The starting design is a 75-residue helical minibinder that rests two helices against its target, a predicted nucleic acid-binding protein from Pseudomonadota containing a PIN domain. All structures and binding effects described here are computed, not measured.

Target sequence: MFVLDCSVALAWCFEDESSDYADKVLDCLEEQTALVPRLWHLEVLNVLVVGERRQRIQPPELQDFLKLLTALDIQTDKYSPIIEDNALFHLAQTHQLSAYDATYLALALREKLPLATQDKRLRQVAESLGCYFQIQP

Starting binder sequence: MTAREEYAYLKRAIAAVRAELADVRGRYEAVMADESLSRAERKRRVKDLMKEWHRHLKVYEKLMRQLMEVEKRLQ

Helix 2 of the binder sets Met50 and Trp53 on a hydrophobic patch around target Phe65 and Leu68, while helix 1 adds Tyr28 alongside. Acidic target residues border the patch, and binder Arg25, Lys47 and Lys51 pair with Asp64, Glu30 and Asp27, respectively. Each trial mutates the baseline, meaning the best binder so far.

Trial 1 makes R44E in helix 2, where the arginine lies against target Glu30. The predicted effect is strongly negative, and no reliable binding pose emerges. A carboxylate here probably repels Glu30.

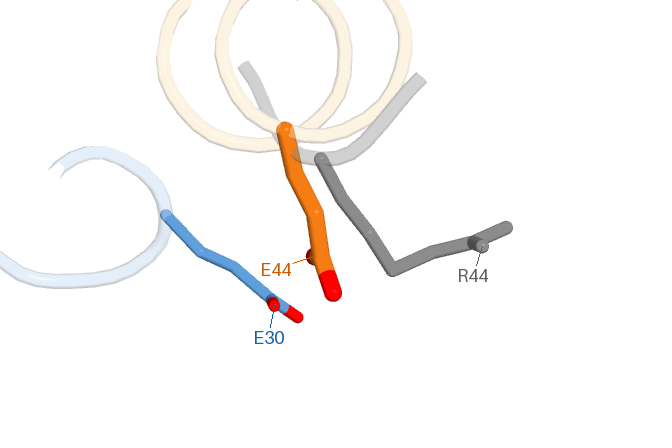
R44E overlaid on the baseline pose near target Glu30, with the old side chain gray, the new one orange and target residues blue. Dashes in these pictures mark polar contacts in a single prediction; some don't hold up in repeat predictions, and the text doesn't count them.

Trial 2, W53F, shrinks the ring that touches target Cys13, Glu61, Asp64, Phe65 and Leu68. It is predicted to be advantageous and becomes the baseline. Phe53 keeps these contacts except Cys13, and binder Glu61 gains a salt bridge to target Arg56. The smaller ring may let the helix settle more comfortably.

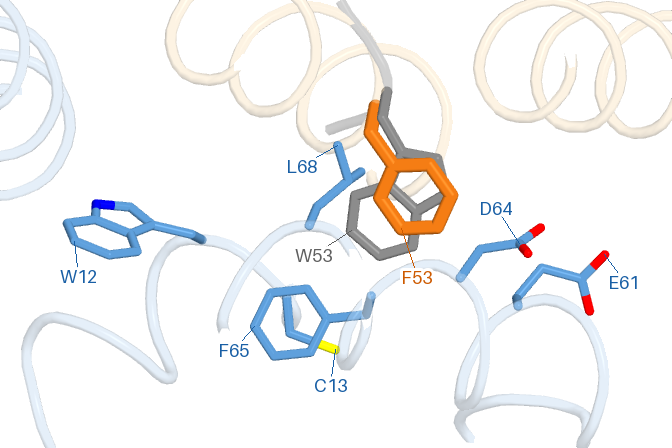
W53F among target Cys13, Glu61, Asp64, Phe65 and Leu68.

Trial 3, R25W, replaces the helix 1 arginine paired with target Asp64. The variant comes out far behind in the prediction and cannot be placed with confidence. Tryptophan adds bulk and has no charge to offer the aspartate, either of which could be responsible.

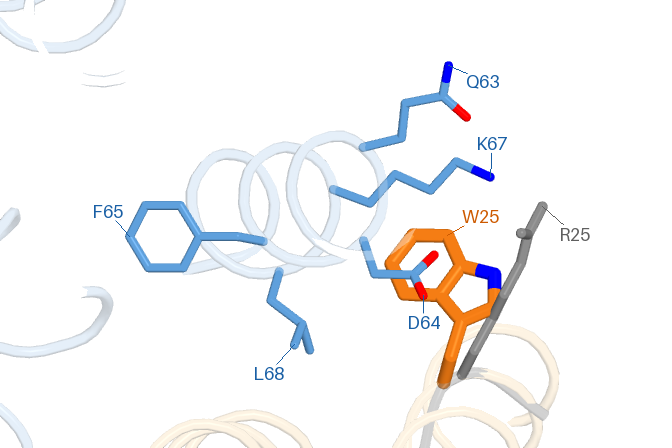
R25W overlaid on the baseline pose near target Asp64 and Lys67.

Trial 4 makes R18M, removing another helix 1 salt bridge, this one to target Glu61. The mutation is predicted to be severely damaging, leaving the pose uncertain. Methionine is long and flexible but neutral, which suggests that the charge matters here.

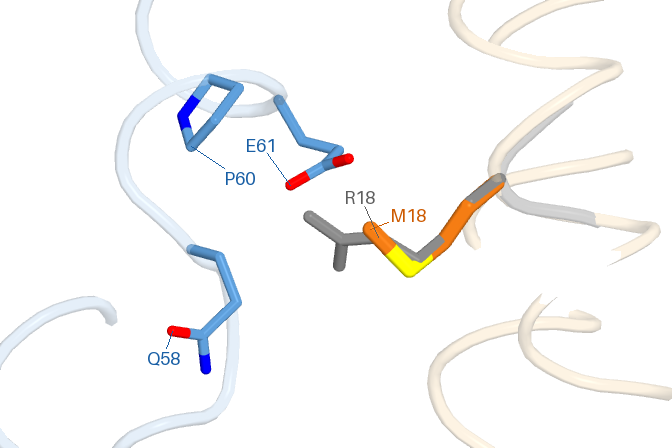
R18M overlaid on the baseline pose near target Gln58 and Glu61.

Trial 5 is L21R+F53K. Binder Leu21, in helix 1, touches target Glu61, while Phe53 covers the hydrophobic patch. The predicted effect is strongly negative, with no dependable model of the complex. Burying lysine against target Phe65 and Leu68 is a plausible cost, though the two mutations cannot be separated.

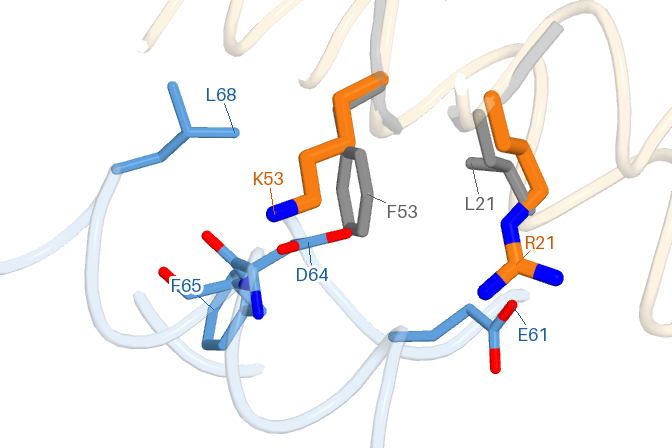
L21R+F53K overlaid on the baseline pose near target Glu61, Phe65 and Leu68.

Trial 6, L21V+M50H, shortens the same leucine and replaces the methionine lying on target Leu26, Phe65, Leu68 and Leu69. This pair falls far behind in the prediction, and its placement is unresolved. A polar imidazole probably suits that greasy surface poorly, and the valine may contribute too.

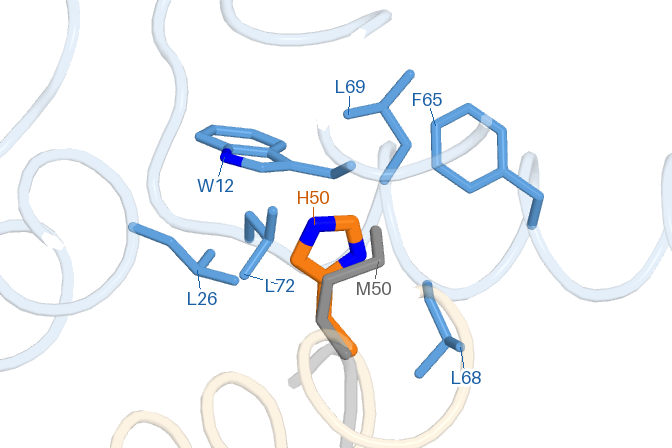
M50H overlaid on the baseline pose among target Leu26, Phe65, Leu68 and Leu69.

Trial 7, L21K+Y60S, changes the leucine beside target Glu61 and the helix 2 tyrosine resting on target Gln58. It is predicted to be damaging. Lys21 forms a salt bridge to target Glu61, but binder Arg18 loses its own, and Ser60 only grazes the target. The design seems to trade one ion pair for another while giving up aromatic packing.

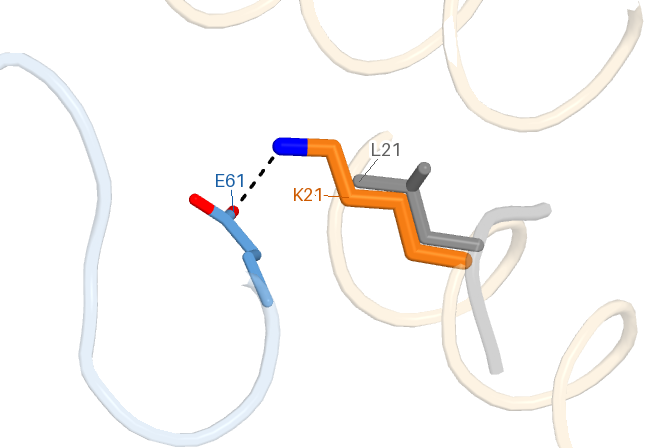
L21K beside target Glu61.

Trial 8 is K51V+F53M. Binder Lys51 touches target Leu26 and pairs with Asp27, and Phe53 sits on the central patch. The combination is predicted to be tolerated, with no clear gain, so the baseline stands. Val51 retains Leu26 without the salt bridge, and Met53 still covers target Asp64, Phe65 and Leu68. Methionine apparently serves as a hydrophobic substitute, although new contacts from binder Lys43 and Lys47 may offset some losses.

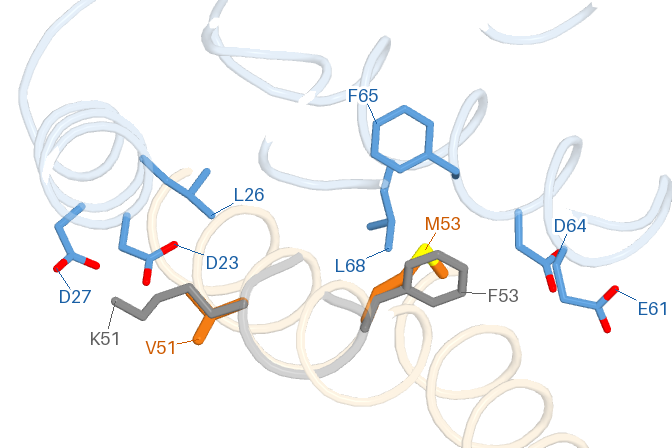
K51V+F53M near target Leu26, Asp27, Phe65 and Leu68.

Trial 9, K58V+Y60F, alters helix 2 residues that touch target Glu15 and Gln58, respectively. The variant comes out ahead in the prediction, and both mutations are carried forward. Each new side chain keeps the same partner, and binder His54 loses a hydrogen bond to the backbone of target Ala11. The contacts do not explain the gain.

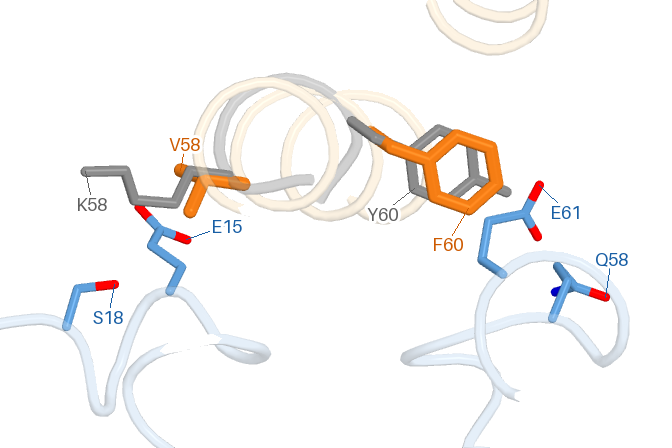
K58V+Y60F near target Glu15 and Gln58.

Trial 10 is Y28F+H54Y. Binder Tyr28 lies against target Lys67, Leu68 and Ala71 and hydrogen-bonds to the Lys67 backbone; His54 bonds to target Ser18 and the Trp12 backbone. The predicted effect is positive, and the pair joins the baseline. Phe28 keeps the packing without the hydrogen bond. Tyr54 reaches target Trp12 and Leu26 and hydrogen-bonds to Asp23, which also gains a salt bridge from binder Lys51. Engaging Asp23 may explain the benefit, but neither mutation is tested alone.

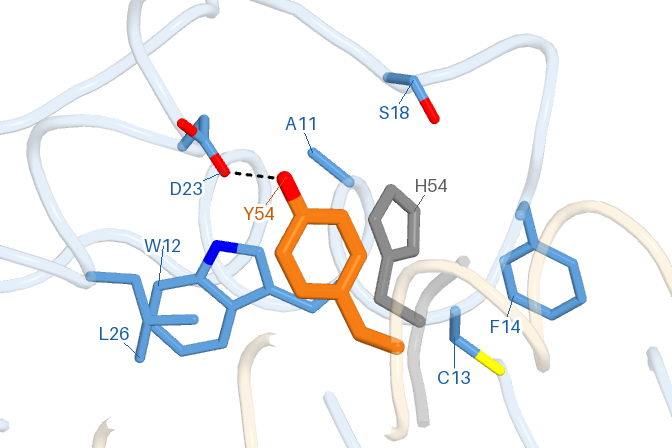
H54Y among target Trp12, Ser18, Asp23 and Leu26.

Trial 11, K51M+Y54L, replaces the lysine bridging target Asp23 and Asp27 and the tyrosine bonded to Asp23. It comes out behind in the prediction. Met51 touches target Leu26 and Asp27, Leu54 meets Trp12, Cys13 and Phe65, and binder Arg55 loses its salt bridge to Asp23. Nonpolar contact probably cannot repay the loss of polar partners along this acidic edge.

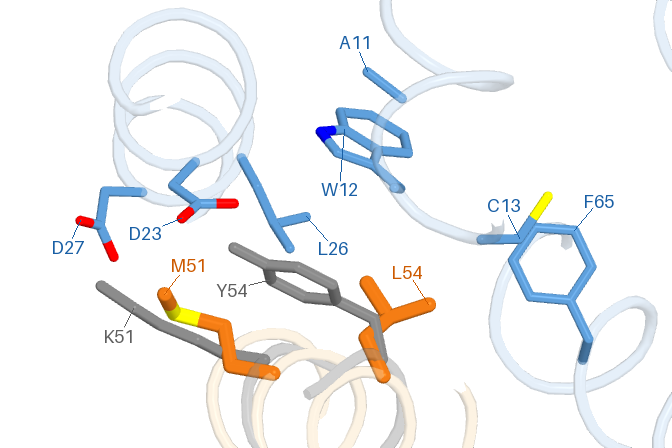
K51M+Y54L near target Trp12, Asp23, Leu26 and Asp27.

Trial 12, R44T+Y54W, changes the arginine on target Glu30 and the tyrosine on target Trp12, Asp23 and Leu26. The pair is predicted to be highly damaging. Yet Thr44 hydrogen-bonds to Glu30, and Trp54 bonds to target Ser18 and the Ala11 backbone, so the contacts offer no clear explanation. The lost positive charge, the missing hydrogen bond to Asp23 and the larger ring are all candidates.

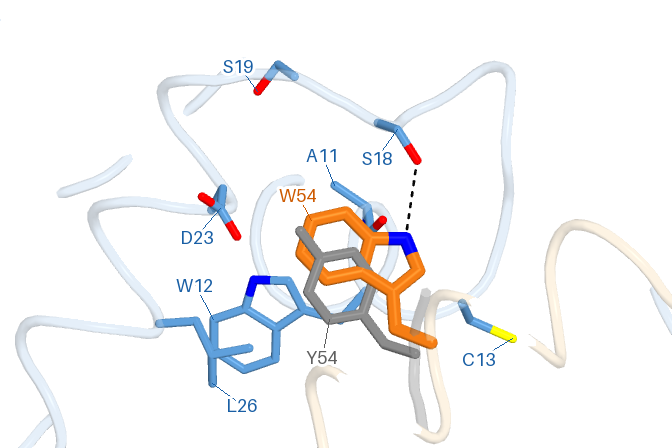
Y54W among target Ala11, Trp12, Ser18 and Asp23.

Trial 13 makes L57Q, where the helix 2 leucine contacts target Cys13, Ile57 and Phe65. This is predicted to be advantageous and is kept. Gln57 still touches Ile57 and hydrogen-bonds to the backbone of target Arg56, while binder Arg25 adds a salt bridge to target Glu61. The amide likely helps by satisfying a loop backbone group that leucine cannot.

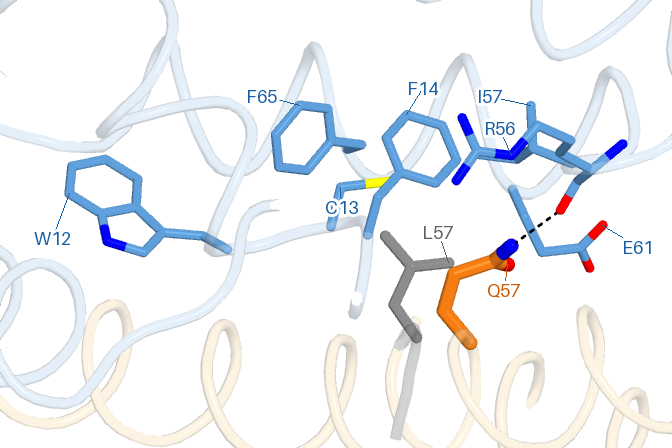
L57Q near target Cys13, Arg56, Ile57 and Phe65.

Trial 14 is R25K+K51L. Binder Arg25 pairs with target Glu61 and Asp64, and Lys51 with target Asp23 and Asp27. The predicted effect is strongly negative, and no trustworthy pose results. Lysine may fail to span two carboxylates as Arg25 does, and leucine removes a charge altogether. Their shares are unknown, although an earlier baseline tolerates the loss of Lys51 in trial 8.

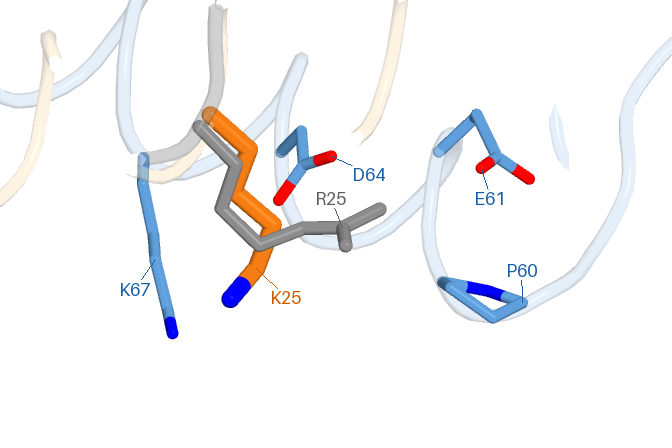
R25K overlaid on the baseline pose near target Glu61 and Asp64.

Trial 15, M50Y, replaces the methionine nestled among target Trp12, Leu26, Phe65, Leu68 and Leu69. It comes out far behind in the prediction. Tyr50 keeps these neighbors and adds target Leu72, but binder Lys51 loses its bridge to Asp23, and Phe53 and Tyr54 lose touch with target Cys13 and Glu15. The rigid ring may displace nearby residues or bury its hydroxyl unfavorably.

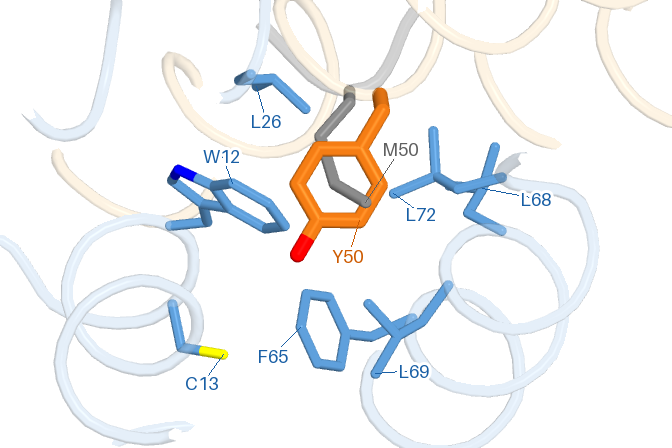
M50Y among target Trp12, Leu26, Phe65, Leu68, Leu69 and Leu72.

Trial 16, F60Y, returns a hydroxyl to the ring lying along target Arg56, Ile57 and Gln58. The predicted effect is about neutral, and the baseline keeps Phe60. Tyr60 gains a hydrogen bond to Gln58 but loses contact with Ile57, apparently an even exchange.

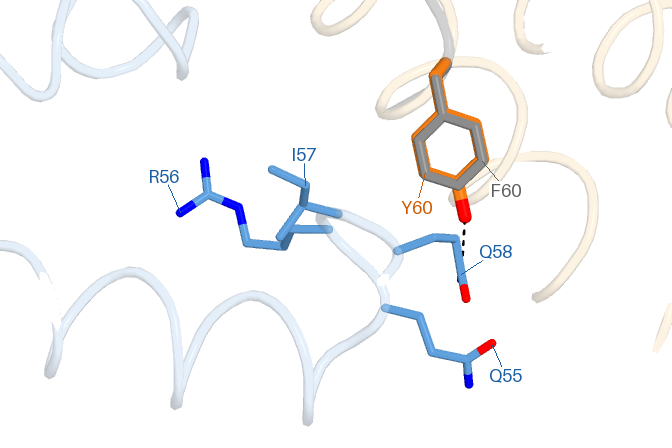
F60Y beside target Arg56, Ile57 and Gln58.

The best design of the series carries Y28F+W53F+H54Y+L57Q+K58V+Y60F and comes out far ahead of the start in the prediction, with a confidently modelled interface.

Final binder sequence: MTAREEYAYLKRAIAAVRAELADVRGRFEAVMADESLSRAERKRRVKDLMKEFYRHQVVFEKLMRQLMEVEKRLQ

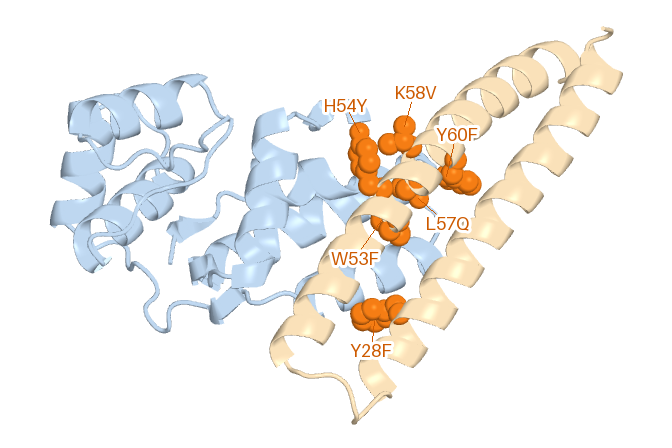
The final complex, with the target pale blue, the binder pale orange and side chains that differ from the start as orange spheres.

The predictions favor a binder with a moderately sized nonpolar center: Met50 and Phe53 over target Phe65 and Leu68, with Phe28 alongside. Methionine also appears acceptable at position 53, where tryptophan does less well than phenylalanine. Around that center they favor positive charge facing the target's acids, most clearly Arg18 at Glu61 and Arg25 at Glu61 and Asp64, supported by Arg44 near Glu30 and Lys51 at Asp23 and Asp27. Toward the target's loops, they favor Gln57 for a backbone hydrogen bond and either phenylalanine or tyrosine at position 60. Tyr54 and Val58, like Phe28, are supported only as members of pairs.

The predictions disfavor an acid at binder position 44, neutral replacements for Arg18 or Arg25, and tyrosine at position 50. Paired mutations also cast doubt on His50, Lys53, Lys25, Ser60, and leucine or tryptophan at position 54. Added contacts alone are a poor guide to predicted binding, since they can come at the expense of existing ones.